# Mutating a minibinder against the phosphatase KdsC

Target, 3-deoxy-D-manno-octulosonate 8-phosphate phosphatase KdsC from Pseudoalteromonas: MNIENAKKIRMVILDVDGVMTNGLVGYQAEQRVKFFHSQDDHLIRMTIREGLPVGIISGRADPANTEHADELGMAPCYFGEIVKLNAFTRLLETYQLSAEQCLYMGDDLMDIPVMRLVGVAVCPADATPEAKEAAHWITNANGGHGAVREVLVALLKAQGLWQQATQRYLI

Starting minibinder, 63 residues: MRRRRYPVVVYVDDEKNIPGVVELVREEMGLDPDDELVVEIEEHESPDGKRRFRLIASPRRRR

Predicted structure:
């Protein structure tokens, strides 16, 4: 991760499916089932506690997304966004941020217009080839398997926040 | 497959679906039949007024 660009970041924005999850959909009866990674969640809470908002732009309006985001204190959250760039534009206006001040993590074609604008664009190791080409950085971990944790650890280190964020764990 | 030992969080919209969802969790984690899975279940009412279940599933070590 480029340290100079990482120091400018004031908001983290995550896709859900394929980033916070592995992108697969299970079904139990007619219920759609997806899995969130607990260690990603820990770093999301930690990052928010250190004063960096962690939000969502998702094309899907899944109730699980809303409930999980609320549980973690994630904000802002934009769900059901077919054209993610529209949501991103509203986010910048609402929070008076430049695109350079945002980190965006996406995995597929619909993420690319946002990834091309942000100061730090990231994708998981199992993202589509097109998203990888658009990303500034590709994680070692797959989506839903620690990719978010990997990015947030690197971001907190680049901003000089890692030591204070982990002080309670005596490391 | 044993390398997938991280706890997961999953949401279930009907109590009757919990056993089947737990089996999906075992498959996602790549657990062997004799591996234990510890599931914490939290029930809550969603903003739409429906009962929902938040499952926190952790693989348990055999020791």
């Amino acid at each position: 991760m480029n340290i100079e660009n990482a120091k400018k970041i004031r908001m983290v924005i995550l896709d859900v499916d394929g980033v916070m999850t592995n992108g697969l959909v299970g079904y139990q009866a007619e219920q759609r089932v997806k899995f969130f990674h607990s260690q990603d969640d820990h770093l999301i809470r930690m990052t928010i506690r250190e004063g960096l908002p962690v939000g969502i732009i998702s094309g899907r309006a899944d109730p699980a997304n809303t409930e999980h985001a609320d549980e973690l204190g994630m904000a802002p959250c934009y769900f059901g966004e077919i054209v993610k760039l529209n949501a991103f534009t509203r986010l910048l206006e609402t929070y008076q941020l430049s695109a350079e001040q945002c980190l965006y993590m996406g995995d597929d074609l619909m993420d690319i217009p946002v990834m091309r604008l942000v100061g730090v664009a990231v994708c998981p190791a199992d993202a589509t080839p097109e998203a990888k080409e658009a990303a500034h950085w590709i994680t070692n971990a797959n989506g839903g398997h620690g990719a978010v944790r990997e990015v947030l650890v690197a971001l907190l280190k680049a901003q000089g926040l890692w030591q204070q964020a982990t002080q309670r764990y005596l490391i | 497959m044993r390398r997938r030992r991280y706890p997961v969080v999953v949401y279930v919209d009907d109590e009757k679906n919990i056993p089947g969802v737990v089996e999906l969790v075992r498959e996602e984690m790549g657990l062997d039949p004799d591996d234990e899975l510890v599931v914490e279940i939290e029930e809550h009412e969603s903003p739409d007024g429906k009962r929902r279940f938040r499952l926190i599933a952790s693989p348990r070590r055999r020791r």

The binder's first strand pairs its backbone with target Phe36, while its helix lies against target Gln28, Val33 and Phe35. Its strands also meet a target helix bearing Ala64, Glu67, His68 and Glu71.

Every structure and effect described here comes from computation rather than measurement. Mutations are always in the binder, and each design is compared with its parent, the best design up to that point.

## Design 1

What does Val10Phe+Glu28Leu do to the starting design?

Prediction: The pair is predicted to impair binding. In the parent, both residues rest against target Phe35, and Glu28 hydrogen-bonds to target Asn22 and His145. The mutant cannot be placed reliably, so its contacts are unknown. A ring at position 10 may crowd the site, but either mutation could be responsible.

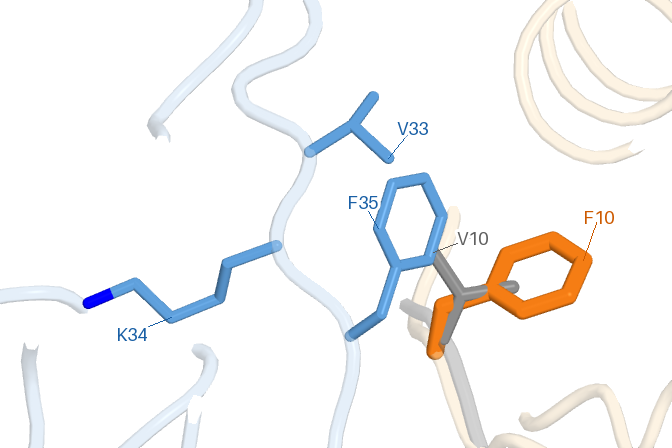
Val10Phe beside target Val33, Lys34 and Phe35, with the old side chain gray, the new one orange and target residues blue. Throughout, dashed lines are the polar contacts of just the one model drawn; only those that persist from model to model count as bonds in the text.

## Design 2

How does Tyr11Asn+Asp13Asn fare?

Prediction: Predicted affinity is lower. Binder Tyr11 lies against target Phe36, Ala64, Glu67 and His68 and hydrogen-bonds to that histidine, while binder Asp13 touches target Gln31. No dependable bound arrangement emerges for the mutant. Losing the broad tyrosine ring is a plausible cause, though it is not tested alone.

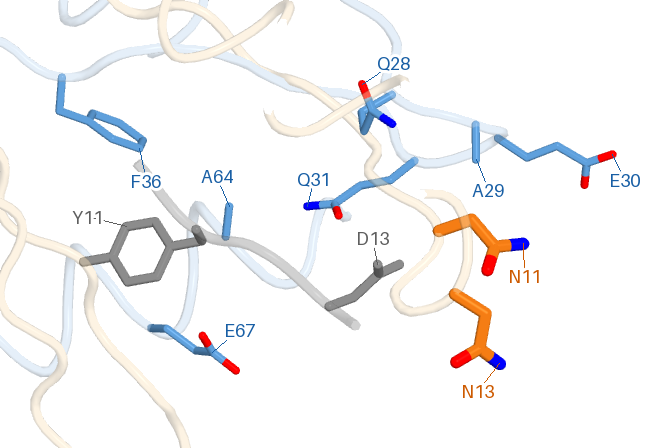
Tyr11Asn+Asp13Asn laid onto the parent's pose, near target Gln31, Phe36, Ala64 and Glu67.

## Design 3

What follows from Arg4Tyr+Asp13Phe?

Prediction: This combination is computed to be favorable and becomes the parent. Binder Arg4 has no consistent partner, whereas Tyr4 touches and hydrogen-bonds to target His145. Binder Phe13 keeps the backbone hydrogen bond to target Gln31 and extends to target Pro63, Ala64 and Glu67. A nonpolar ring should suit proline and alanine better than a carboxylate does, although either new ring could supply the gain.

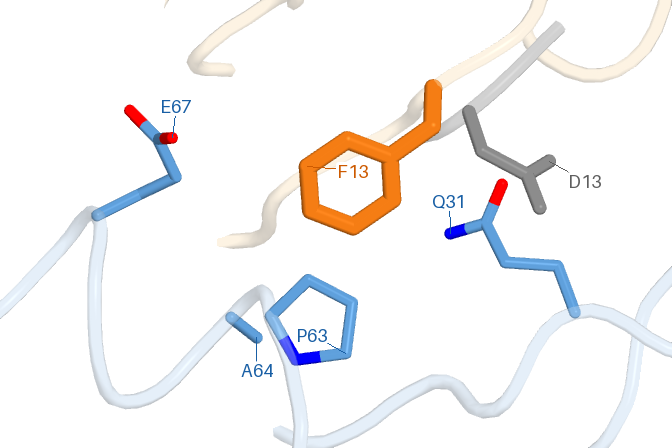
Asp13Phe with target Gln31, Pro63, Ala64 and Glu67.

## Design 4

What is the effect of Arg52Asn?

Prediction: Predicted affinity is about the same, and the parent stays. Binder Arg52 lies along target Glu67 and forms a salt bridge with it; Asn52 offers a hydrogen bond instead. Elsewhere, binder Tyr4 loses its hydrogen bond to target His145. The charge at position 52 appears dispensable, at least when a polar contact replaces it.

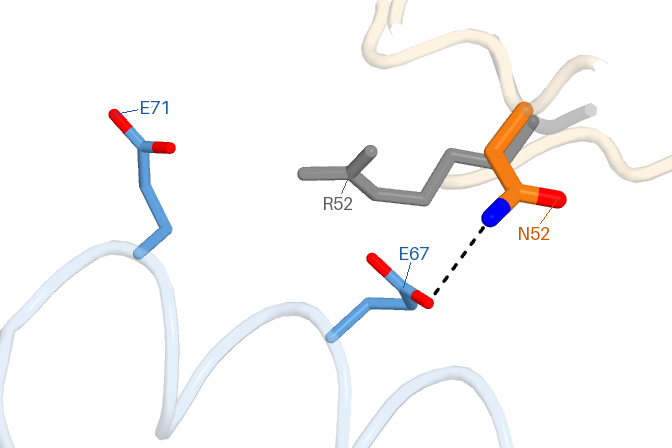
Arg52Asn near target Glu67 and Glu71.

## Design 5

How does Val25Thr+Glu28Ala compare with the parent?

Prediction: These mutations are predicted to improve binding, and both carry forward. The two helix positions still touch target Phe35, although Ala28 gives up glutamate's hydrogen bond to target Asn22. No new contact explains the gain. Perhaps alanine avoids the cost of partly burying a charge beside an aromatic ring, but threonine's share cannot be separated.

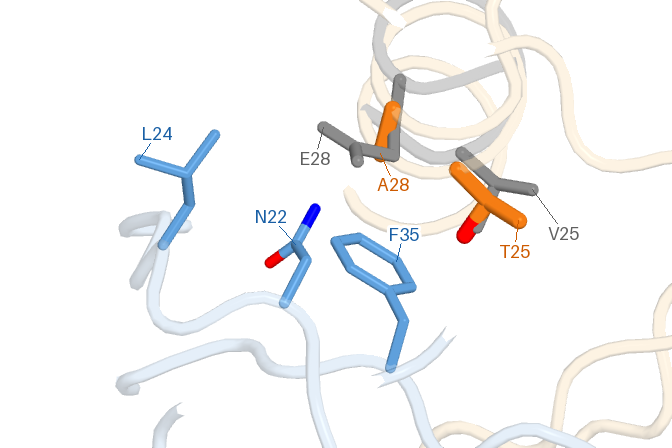
Val25Thr+Glu28Ala near target Asn22, Leu24 and Phe35.

## Design 6

What happens with Phe13Asp+Arg52Val?

Prediction: The change is computed to be unfavorable. Binder Asp13 holds on to target Gln31 but no longer reaches target Pro63, Ala64 or Glu67. Binder Val52 touches that glutamate without a salt bridge. Since design 4 gives up the same bridge at little cost, the missing phenylalanine is the likelier cause.

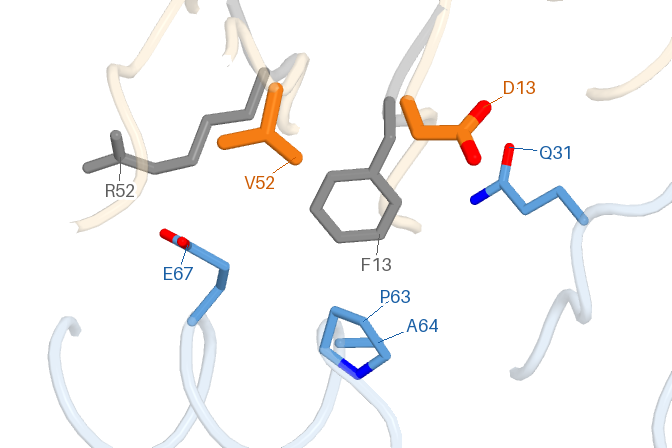
Phe13Asp+Arg52Val with target Gln31, Pro63, Ala64 and Glu67.

## Design 7

What does Tyr6His+His44Tyr do?

Prediction: Predicted affinity is higher, making this the new parent. On the binder's second strand, His44 has no stable contact in the outgoing parent, while the longer Tyr44 rests against target Glu67 and hydrogen-bonds to it. In the opening loop, binder His6 retains the contact with target His37 but here loses target Gln39. Tyrosine's reach could explain the gain, though neither mutation is tested separately.

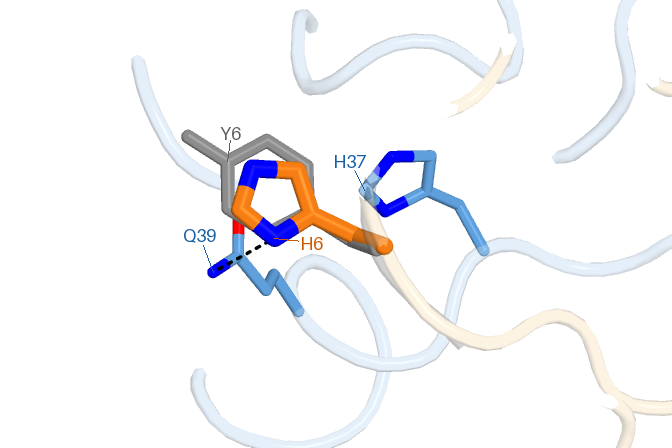
Tyr6His beside target His37 and Gln39.

## Design 8

How does the interface respond to Thr25Tyr?

Prediction: This mutation is predicted to impair binding severely. Tyr25 still touches target Phe35, but binder Tyr4 loses its hydrogen bond to target Asn22 and its packing against target His145. Binder Arg52 also stops packing against target Glu67. With valine and threonine both accommodated at position 25, the large ring probably shifts the binder out of its fit.

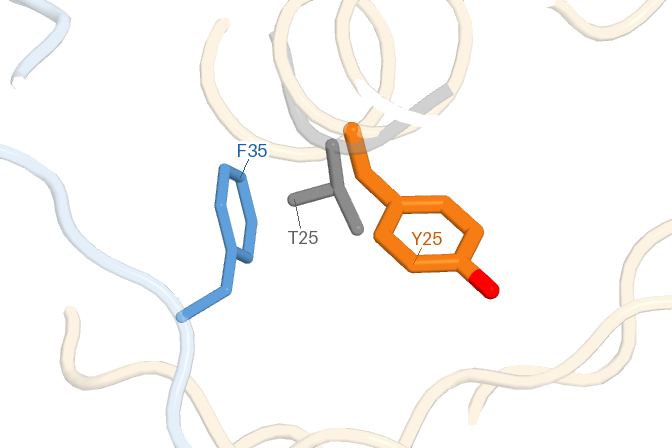
Thr25Tyr next to target Phe35.

## Design 9

What comes of Arg2Gln?

Prediction: The mutation is computed to be favorable and joins the parent. Near the binder's N terminus, both side chains lie against target His145, but glutamine adds a hydrogen bond to target Asn142. Its shorter side chain, able to donate and accept hydrogen bonds, may better match this polar loop.

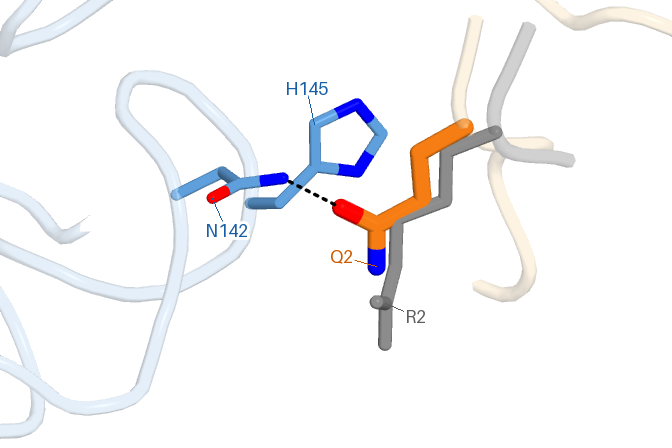
Arg2Gln with target Asn142 and His145.

## Design 10

How does Pro47Val fare?

Prediction: Predicted binding is essentially unchanged, so proline stays. In this binder loop, Pro47 only grazes target Asp70, and valine makes fuller contact. A nonpolar side chain presumably gains little from meeting a carboxylate.

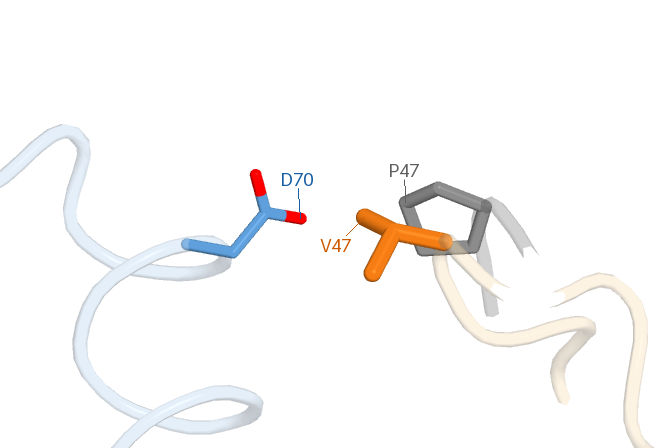
Pro47Val beside target Asp70.

## Design 11

What is the effect of Gln2Glu+Asn17Asp?

Prediction: The pair is computed to be neutral and is not kept. Binder Glu2 preserves the hydrogen bond to target Asn142 and the contact with target His145, suggesting that an amide is not required. On the binder helix, Asp17 still touches target Gln28 and adds a hydrogen bond to it. The cost of taking water away from charged groups may offset that bond.

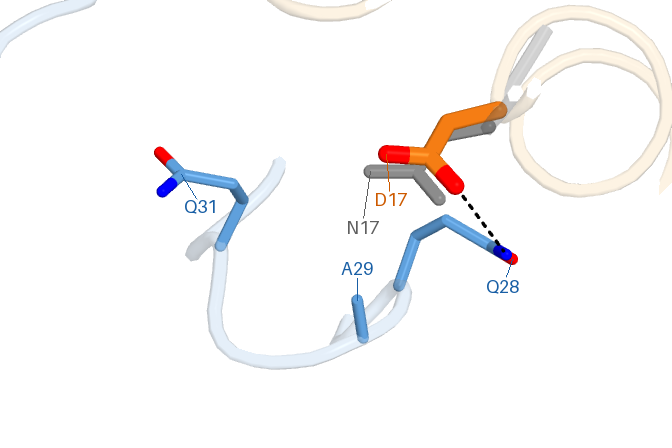
Asn17Asp near target Gln28, Ala29 and Gln31.

## Design 12

What happens with Val10His+Arg54Lys?

Prediction: Predicted affinity is far lower. Binder His10 keeps the contact with target Phe35, adds target Val33 and hydrogen-bonds to the backbone of target Lys34. Binder Lys54 retains the salt bridge to target Glu71 but sits near the like charge of target Arg45.

Contacts in the binder's opening loop rearrange, and binder Leu24 loses touch with target Tyr27 and Gln28. A larger, polar residue at position 10 may displace the helix, and charge repulsion may add to the penalty.

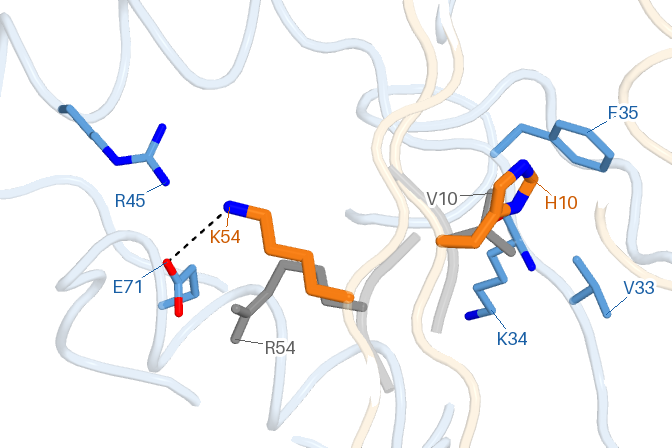
Val10His+Arg54Lys with target Val33, Lys34, Phe35, Arg45 and Glu71.

## Design 13

What does Phe53Tyr do?

Prediction: Computed binding hardly moves, and the parent stands. Neither ring at this position on the binder's third strand makes lasting contact with the target, so the added hydroxyl seems to have nothing to offer the interface.

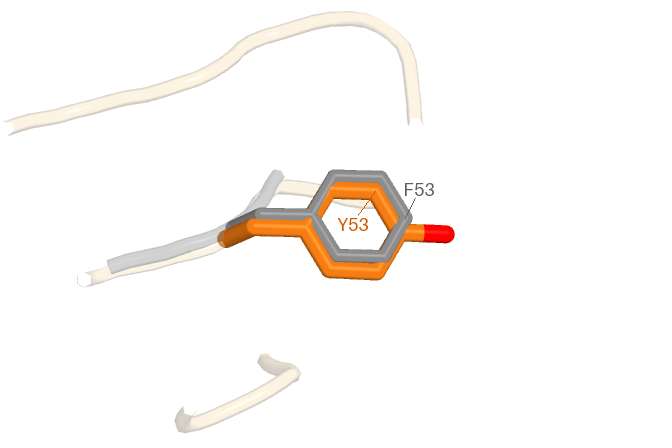
Phe53Tyr, with no target residue close enough to draw.

## Design 14

How does Ile41Val+Pro47Val compare with the parent?

Prediction: Predicted affinity stays level, and neither mutation is retained. Binder position 41, on the second strand, has no regular target partner before or after. Val47, like the proline, only brushes target Asp70. Both positions appear peripheral.

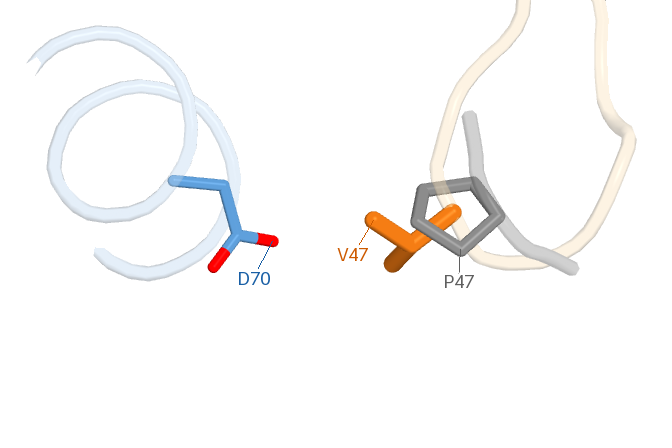
Pro47Val near target Asp70.

## Design 15

What follows from Val10Ala+Ser46Gly?

Prediction: The pair is computed to be strongly unfavorable. In the parent, Val10 sits against target Phe35, while Ser46 scarcely reaches target Glu67. The mutant has no trustworthy placement. Alanine may leave a gap beside the target's ring, and glycine may loosen the binder's second strand; the two effects cannot be told apart.

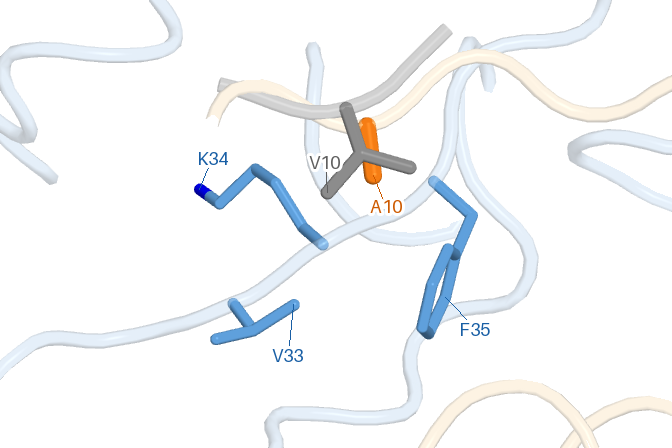
Val10Ala beside target Val33, Lys34 and Phe35.

## Design 16

What comes of Pro47Val+Arg51Thr?

Prediction: Little change in binding is predicted, so the parent remains. Binder Val47 now touches target Thr66, Glu67 and Asp70, and both its backbone and binder Ser46 hydrogen-bond to that glutamate. However, the glutamate loses its hydrogen bond with binder Tyr44 and its salt bridge with binder Arg52. Binder position 51 engages the target in neither form. The gains and losses seem to cancel.

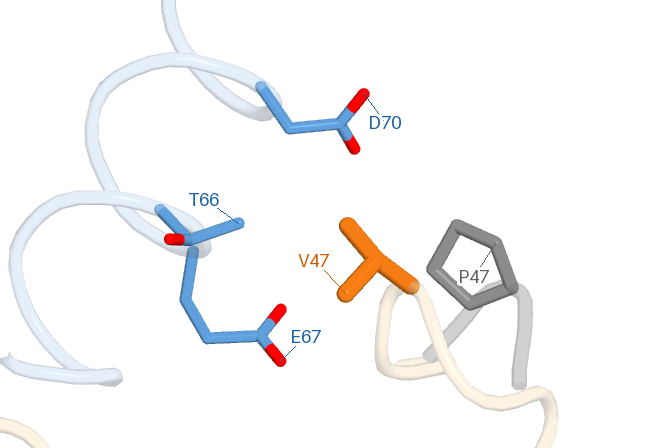
Pro47Val with target Thr66, Glu67 and Asp70.

## Design 17

How does Val9Glu+Leu24Met fare?

Prediction: These mutations are predicted to impair binding greatly. Binder Glu9 keeps the backbone pairing with target Phe36 and the contact with target His68, but brings a negative charge close to target Asp41. Binder Met24 retains leucine's contacts with target Tyr27, Gln28 and Val33 and adds target Gly26. Repulsion at position 9 is the more evident explanation, though methionine may contribute.

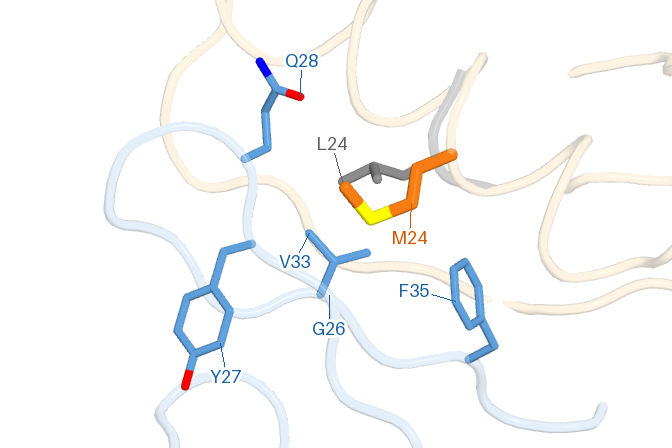
Leu24Met among target Gly26, Tyr27, Gln28, Val33 and Phe35.

## The resulting binder

Design 9 is the best overall, with predicted affinity far higher than at the start and a confidently modelled interface. It carries Arg2Gln+Arg4Tyr+Tyr6His+Asp13Phe+Val25Thr+Glu28Ala+His44Tyr.

Final sequence: MQRYRHPVVVYVFDEKNIPGVVELTREAMGLDPDDELVVEIEEYESPDGKRRFRLIASPRRRR

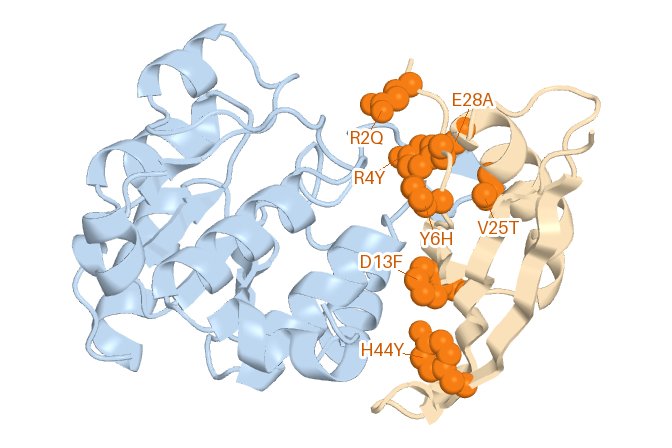
The final complex, with the target pale blue, the binder pale orange and side chains that differ from the start as orange spheres.

## What this target wants

The predictions favor keeping the binder's first strand intact: Val9 paired with target Phe36, Val10 against target Phe35, and Tyr11 reaching target His68. On the binder helix, they favor small side chains facing target Phe35, such as Thr25 and Ala28, while the nonpolar Val21 and Leu24 cover target Val33.

Around this core, the favored designs carry aromatic residues: Tyr4 by target His145, Phe13 over target Pro63 and Ala64, and Tyr44 at target Glu67. Each arrives with a second mutation, so its individual value is inferred. The one isolated gain is at binder position 2, where a hydrogen-bonding partner for target Asn142 appears useful. The changes tried at binder positions 41, 47, 51 and 53 matter little.

The predictions argue against a bulky ring at binder position 25. Less directly, from paired mutations, they also argue against replacing Val10, removing the rings at positions 11 and 13, or putting a negative charge at position 9 beside target Asp41.